# Antibody Fv design against a Chloroflexota nucleotidyltransferase domain-containing protein

Target (possibly one domain of the full protein): MNPRRTRQVRTRKNKRVAPREIRAVVKKITQHFDPERVILFGSYAYGKPNAFSDVDLLVVLKTHERPRAKQIEIVRALSPHPFGMDILVRTPEQLEQRIRLGDPFMQEIAQRGKVLYERPRR

Starting Fv, numbered sequentially along each chain: VH: EVQLQESGPSLVKPSQTLSLTCSVTGDSVDLGRWSWIRKFPGNKLEYMGYIHIDGNTYYHPSLKSRISITRDTSKNQYYLQLNSVTTEDTATYYCASDWQQVWGAGTTVTVSS VL: DIVLTQSPATLSVTPGDSVSLSCRASQSVVFDLHWYQQKSHESPRLLIKYALLRMSGIPSRFSGSGSGTDFTLSINSVETEDFGMYFCQQTAYSPSTFGGGTKLEIK

Backbone model:
């Protein structure tokens, strides 16, 4: 049986996440958590994302809480998630330390990541 | 790969408005931070300001009364306007992506009668 | 505004020499200090990000060091293509500022 249907060819939404969608998430993060910096990394920053790729964000903020606890808080505040995303949290000091210690993951983010937000200082 | 290209007049008369365009390819001006930087005769660099992801701007305090940075996301362009120019505004003007720290080739603007 | 003082203003060398370029900040910028090269008639090219991270495609003879207020760009065995202007930039405070530059020229 030829499955050639005369049905309308549906618009396939096999699309990567659009810049405006990423901007909306970054805006929510900045409004609720007042970070120092939000950095896009991974395939959306320097790779070839597909429709199933997560948007990877490093949120740099000062906190007296453990960064992992802050990660969970941010992920919950962004729910329901409009697309797949990974949220990492580091303090400014932790980011510097990991770079100087030669952490290849954090060095790649620092070199190739796209800063989407940076708090004005002064 | 992101590329930036400045365009605009090479000569502007004193008291007029300098208007420059930055055309961006390989990335979206709708996301990130996009700046203007100028280099004076004598190789002094000045960070003039930027337009941010949410459309908010930052301007160097010395320029705040005369500068405007805007964007048109449909054309993937952003713009510099500098009002009331003097000969001291003669410089090479660069647009730049702050997030990728990539600069355009620059355009030299002379302010002279 | 954070003042970045680069020294020396001019450095005259022959190819093969090793050199160090200094950038000193008027207050701590932690590690938010970046190095650019600009050759005649070219746009600035980012060499070193965050004081020590050499960008992809930059030859290994370039290295960066320092933190806080004192930063160094080192070039081991200068090649003829390295002559030009070198600028440091801080991005820790607004407005972002640049050093006055060091001209690396052939002796």
């Amino acid at each position: 049986m030829n499955p050639r249907r005369t049905r309308q060819v549906r618009t396939r939404k096999n699309k990567r996440v659009a810049p405006r969608e990423i901007r909306a998430v970054v805006k929510k993060i900045t409004q609720h958590f007042d970070p120092e910096r939000v950095i896009l990394f991974g395939s959306y920053a320097y790779g070839k994302p597909n429709a199933f790729s997560d948007v990877d964000l490093l949120v740099v903020l000062k906190t007296h809480e453990r960064p992992r606890a802050k990660q969970i808080e941010i992920v919950r505040a962004l729910s329901p998630h409009p697309f797949g995303m990974d949220i990492l949290v580091r303090t400014p000091e932790q980011l510097e330390q990991r770079i100087r210690l030669g952490d290849p993951f954090m060095q790649e983010i620092a070199q190739r990541g796209k800063v989407l937000y940076e708090r004005p200082r002064r | 790969e992101v590329q930036l290209q400045e365009s605009g007049p090479s000569l502007v008369k004193p008291s007029q408005t300098l208007s420059l365009t930055c055309s961006v390819t390989g990335d979206s001006v709708d996301l990130g931070r996009w700046s203007w930087i100028r280099k004076f005769p004598g190789n002094k660099l000045e960070y003039m300001g930027y337009i941010h992801i949410d459309g908010n701007t930052y301007y160097h305090p010395s320029l705040k009364s005369r500068i405007s940075i805007t964007r048109d996301t449909s054309k993937n362009q952003y713009y510099l306007q500098l009002n009331s120019v003097t000969t001291e505004d003669t410089a090479t003007y660069y647009c730049a992506s702050d997030w990728q720290q990539v600069w355009g080739a620059g355009t030299t603007v002379t302010v002279s009668s | 505004d954070i003042v970045l003082t680069q020294s020396p203003a001019t450095l005259s060398v022959t190819p093969g020499d090793s050199v160090s370029l200094s950038c000193r900040a008027s207050q701590s910028v932690v590690f938010d200090l970046h190095w650019y090269q600009q050759k005649s008639h070219e746009s600035p090219r980012l060499l070193i990000k965050y004081a020590l991270l050499r960008m992809s495609g930059i030859p290994s003879r370039f290295s960066g060091s320092g933190s806080g207020t004192d930063f160094t760009l080192s070039i081991n065995s200068v090649e003829t293509e390295d002559f030009g202007m070198y600028f440091c930039q801080q991005t820790a405070y607004s407005p972002s500022t640049f050093g006055g530059g060091t001209k690396l020229e052939i002796k």

All structures and binding effects described here are computed, not measured.

## 1. Light-chain K49N

The framework swap K49N gives a predicted loss against the starting design. Light-chain K49 lies against target A110 and hydrogen-bonds to its backbone. Asparagine is shorter and uncharged, so it may serve this spot less well, but the variant has no reliable modelled pose in which to check. The starting design remains the incumbent.

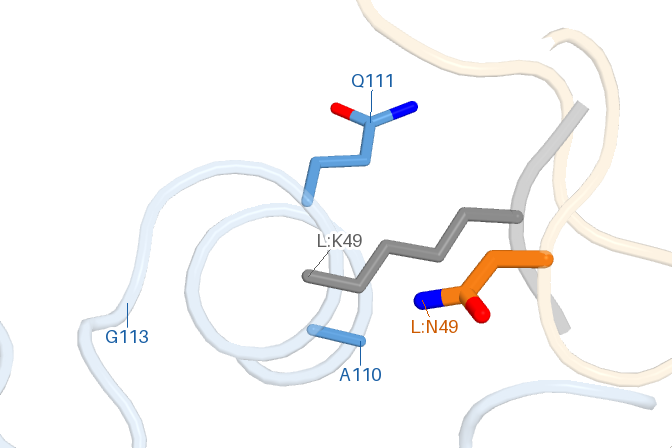
Light-chain K49N beside target A110, Q111 and G113, with the old side chain gray, the new one orange and the target's residues blue. These views use one predicted model apiece and draw its polar contacts as dashes; a bond that most other predictions lack is treated as absent in the text.

## 2. Light-chain Y50K

Y50K, in CDR-L2, is disfavored by the calculation. Light-chain Y50 hydrogen-bonds to target R37 and rests against target A110. The variant cannot be placed with confidence, but lysine plausibly suits the site poorly because it removes the ring and brings a positive charge toward an arginine. The tyrosine stays.

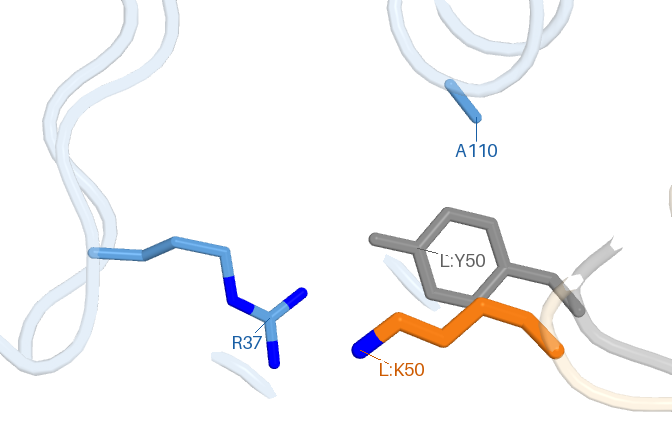
Light-chain Y50K overlaid on the earlier design's pose, with target R37 and A110.

## 3. Light-chain A51V

The CDR-L2 swap A51V brings a large predicted gain. Light-chain A51 has no consistent target contact, and valine only grazes target R100. Elsewhere, heavy-chain W99 trades contact with target K114 for contact with target E118, and light-chain K49 no longer nestles against target A110.

These small shifts do not explain so large an effect. The branched side chain may steady the loop, though that is conjecture. This variant becomes the incumbent.

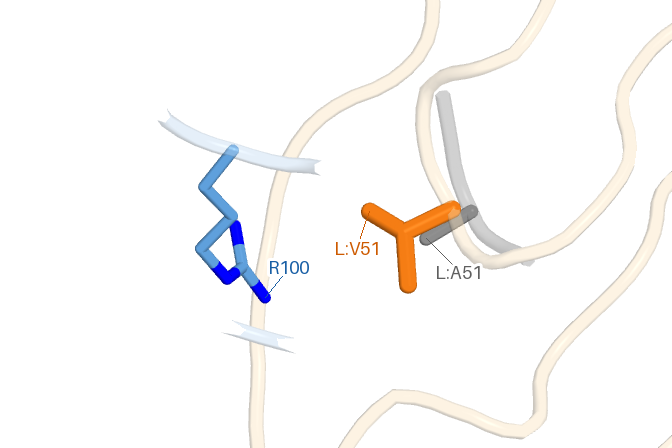
Light-chain A51V with target R100.

## 4. Light-chain F31E

A large predicted loss follows from F31E in CDR-L1. The ring of light-chain F31 covers L95, E96 and I99 on a target helix. Glutamate gives up that nonpolar surface and would put a negative charge near target E96. Both effects could matter, although the model offers no dependable pose for the variant. The incumbent keeps F31.

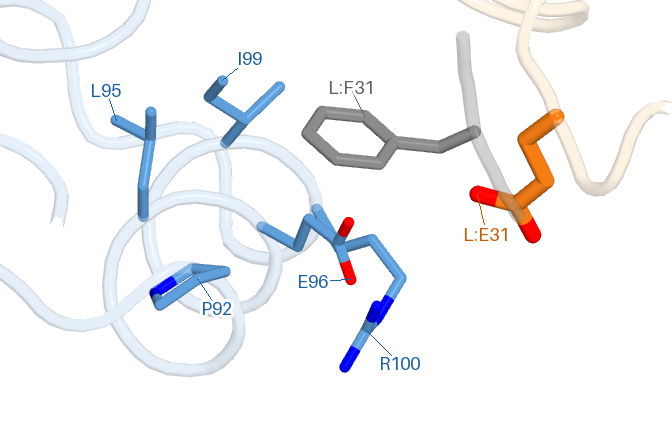
Light-chain F31E with target P92, L95, E96, I99 and R100.

## 5. Light-chain D32Q

D32Q, also in CDR-L1, is strongly disfavored by the calculation. In the incumbent, light-chain D32 forms a salt bridge with target R37 while sitting near the like charge of target E118. Glutamine would ease that repulsion but cannot form the salt bridge. The variant's pose is uncertain, so it is only an inference that the pairing with R37 matters more. The aspartate is retained.

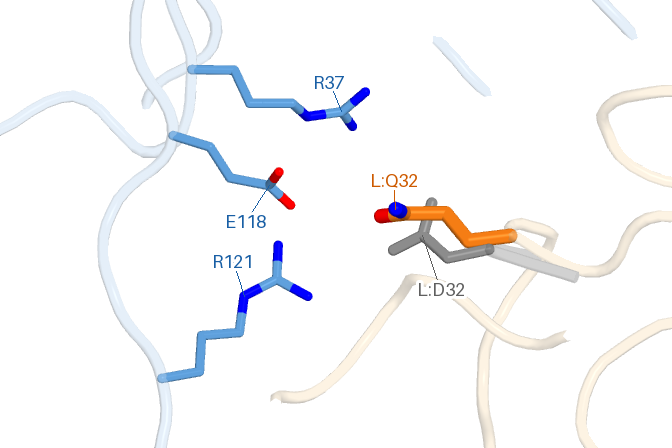
Light-chain D32Q with target R37, E118 and R121.

## 6. Heavy-chain D30Q

In CDR-H1, D30Q produces a predicted loss. Heavy-chain D30 lies against target R23, holding it through a salt bridge and a hydrogen bond from its own backbone. Glutamine merely brushes target R20 and R23. Heavy-chain H52 also loses its hydrogen bond to the backbone of target L116, while light-chain K49 settles against target A110 again.

Removing a negative charge beside this arginine-rich helix is the likely cost. The incumbent is unchanged.

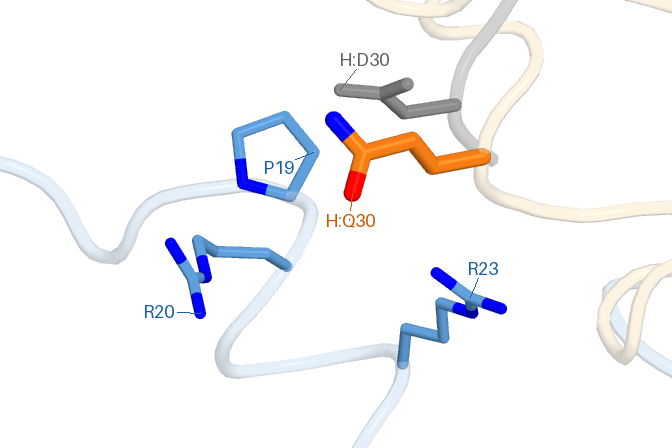
Heavy-chain D30Q with target P19, R20 and R23.

## 7. Light-chain K49N

K49N, now made on the incumbent carrying light-chain V51, is again disfavored by the calculation. Here the lysine hydrogen-bonds to the backbones of target A110 and Q111, whereas asparagine reaches only A110. Heavy-chain S28 also loses contact with target P19.

New contacts appear from heavy-chain H52 to target L116, light-chain M55 to target Q111, and the light-chain A92 backbone to target R121, but they evidently do not compensate. Both results at this position suggest that lysine's reach and charge suit the exposed backbone carbonyls at the end of the target helix. K49 stays.

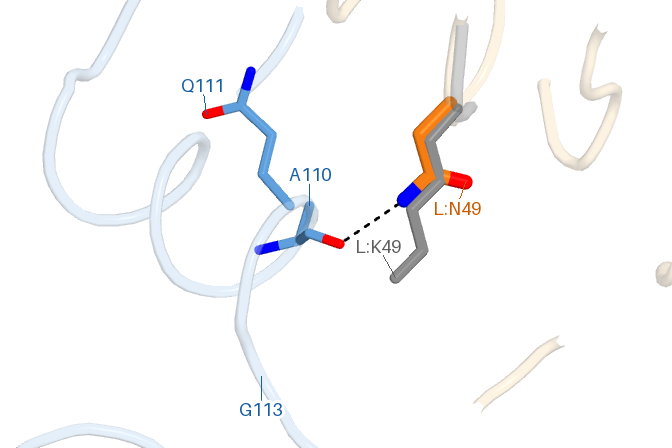
Light-chain K49N with target A110, Q111 and G113.

## 8. Light-chain F31N

With F31N, the predicted loss is large. The swap takes the ring of light-chain F31 away from target L95, E96 and I99, and no trustworthy pose emerges. Because neutral asparagine fares poorly, as glutamate does, charge repulsion cannot be the whole explanation. The shared problem is probably the loss of a large hydrophobic side chain, and the incumbent keeps its phenylalanine.

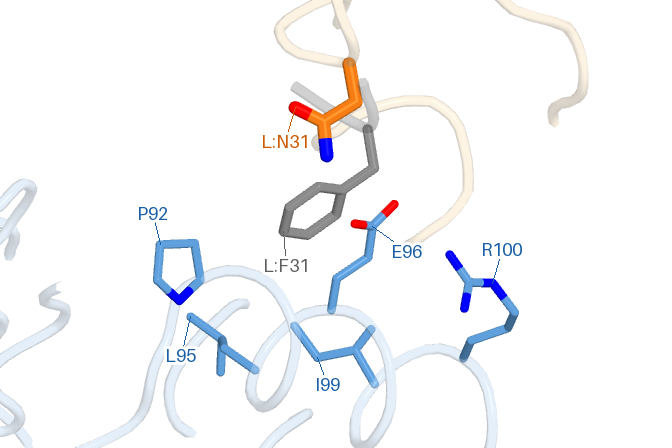
Light-chain F31N with target P92, L95, E96, I99 and R100.

## 9. Heavy-chain R33L

The CDR-H1 swap R33L is favored by the calculation. Heavy-chain R33 forms a salt bridge with target E118, while leucine instead sits against target V115 on the same strand. E118 picks up a hydrogen bond from heavy-chain W99, and heavy-chain H52 loses its bond to the target L116 backbone.

A salt bridge can evidently be worth trading away. Here the likely reason is that leucine adds nonpolar contact while the glutamate finds another polar partner. The variant takes over as incumbent, with light-chain V51 and heavy-chain L33.

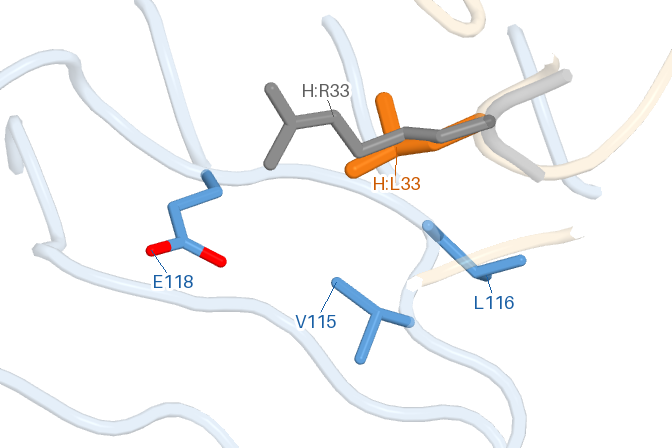
Heavy-chain R33L with target V115, L116 and E118.

## 10. Heavy-chain I53L

I53L, in CDR-H2, leaves predicted binding about the same. Heavy-chain I53 touches target R23, V26 and L116. Leucine keeps R23 and V26 but exchanges L116 for target K27 and Y117, and neighboring heavy-chain D54 gains salt bridges with target R23 and K27. Those extra charge pairs bring no net benefit, and either aliphatic side chain seems to fit. The incumbent retains I53.

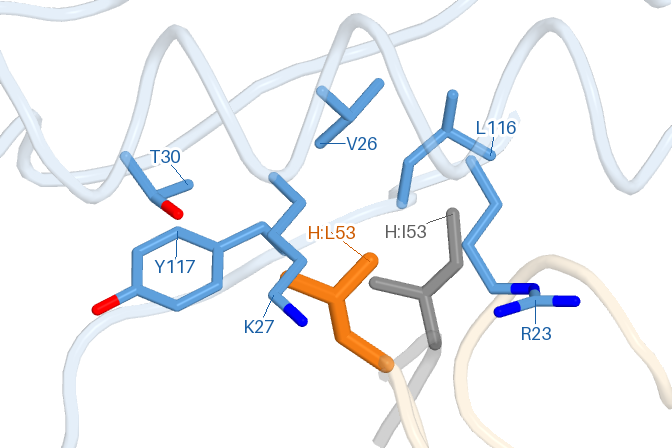
Heavy-chain I53L with target R23, V26, K27, T30, L116 and Y117.

## 11. Heavy-chain S28G

The calculation is essentially indifferent to S28G in CDR-H1. Heavy-chain S28 leans on target P19. Glycine loses that contact and only skims target K114, while the backbone of heavy-chain D30 gains a hydrogen bond to target R23. The serine's contribution appears small or easily offset. The swap is not carried forward.

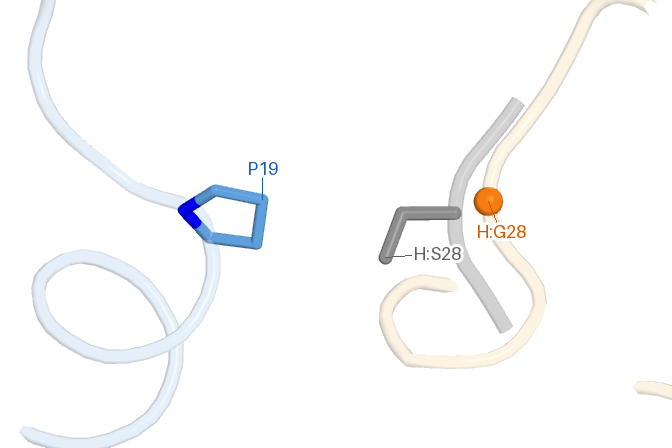
Heavy-chain S28G with target P19.

## 12. Heavy-chain D30E

D30E gives neither a clear predicted gain nor a loss. Like aspartate, glutamate touches target P19 and forms the salt bridge with target R23, though it drops a hydrogen bond to the target R20 backbone. Light-chain Y50 gains contact with target I99, and light-chain A92 gains a backbone hydrogen bond with target R121. The heavy-chain L31 backbone loses its bond to target K114.

Set beside D30Q, this suggests that charge matters more than length here. D30 remains in the incumbent.

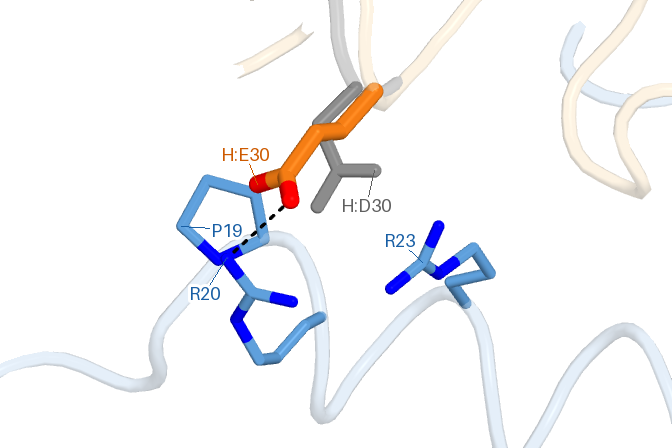
Heavy-chain D30E with target P19, R20 and R23.

## 13. Heavy-chain H52N

H52N, in CDR-H2, yields a predicted gain. Histidine and asparagine both lie against target Y117 and hydrogen-bond to the target E118 backbone, so the direct contacts do not explain the difference. Nearby, heavy-chain L33 gains contact with target Y117 and E118, and heavy-chain Y50 with E118, while light-chain Y50 loses its hydrogen bond to target R37.

The smaller side chain may let its neighbors settle closer to the target strand. This variant becomes the incumbent.

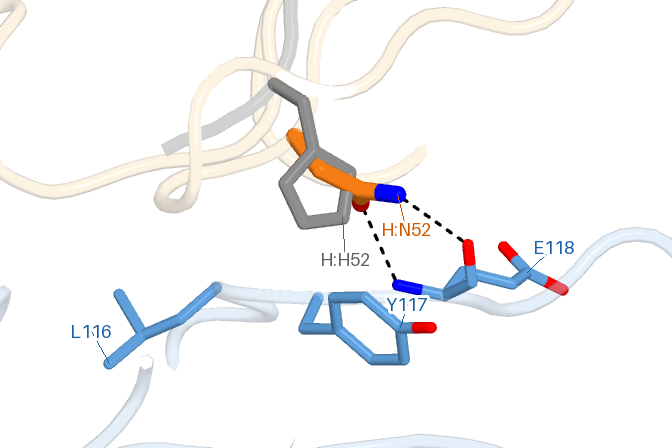
Heavy-chain H52N with target L116, Y117 and E118.

## 14. Heavy-chain D30E

Repeated on the incumbent with heavy-chain N52, D30E again makes no appreciable predicted difference. Both acids contact target P19 and form a salt bridge with target R23, which supports the view that either can supply the charge. The incumbent stands.

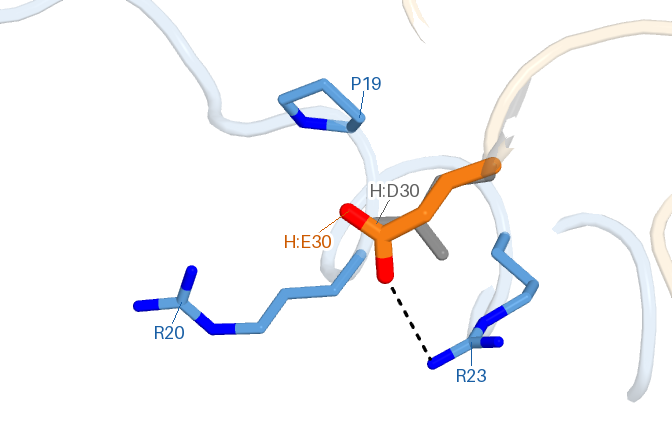
Heavy-chain D30E with target P19, R20 and R23.

## The final design

The best design overall carries light-chain A51V and heavy-chain R33L and H52N. It shows a large predicted gain over the start, and its interface is modelled with confidence.

Final Fv: VH: EVQLQESGPSLVKPSQTLSLTCSVTGDSVDLGLWSWIRKFPGNKLEYMGYINIDGNTYYHPSLKSRISITRDTSKNQYYLQLNSVTTEDTATYYCASDWQQVWGAGTTVTVSS VL: DIVLTQSPATLSVTPGDSVSLSCRASQSVVFDLHWYQQKSHESPRLLIKYVLLRMSGIPSRFSGSGSGTDFTLSINSVETEDFGMYFCQQTAYSPSTFGGGTKLEIK

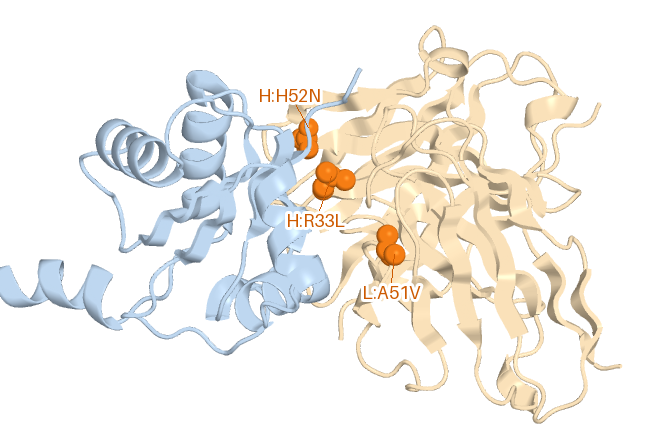
The whole final complex, with the target pale blue, the binder pale orange and side chains that differ from the start as orange spheres.

## What the predictions favor against this target

Along the target strand from K114 to E118, the predictions favor close packing and backbone hydrogen bonds. Leucine is preferred to arginine at heavy-chain 33, and asparagine to histidine at heavy-chain 52. Heavy-chain L31 and W99 also line this strand, although neither is varied here.

At the target helix bearing R23, the calculation favors an acid at heavy-chain 30, either aspartate or glutamate. It accepts isoleucine or leucine at heavy-chain 53, and serine or glycine at heavy-chain 28.

On the light chain, the predictions favor hydrophobic F31 over target L95, E96 and I99, and both K49 and Y50 beside target A110. Valine is strongly preferred to alanine at light-chain 51, despite making almost no direct contact. Light-chain D32 is also worth keeping, though its salt bridge with target R37 is not evident in the final model.

The swaps to avoid, by these predictions, are polar replacements for light-chain F31, glutamine in place of light-chain D32 or heavy-chain D30, asparagine at light-chain 49, and lysine at light-chain 50.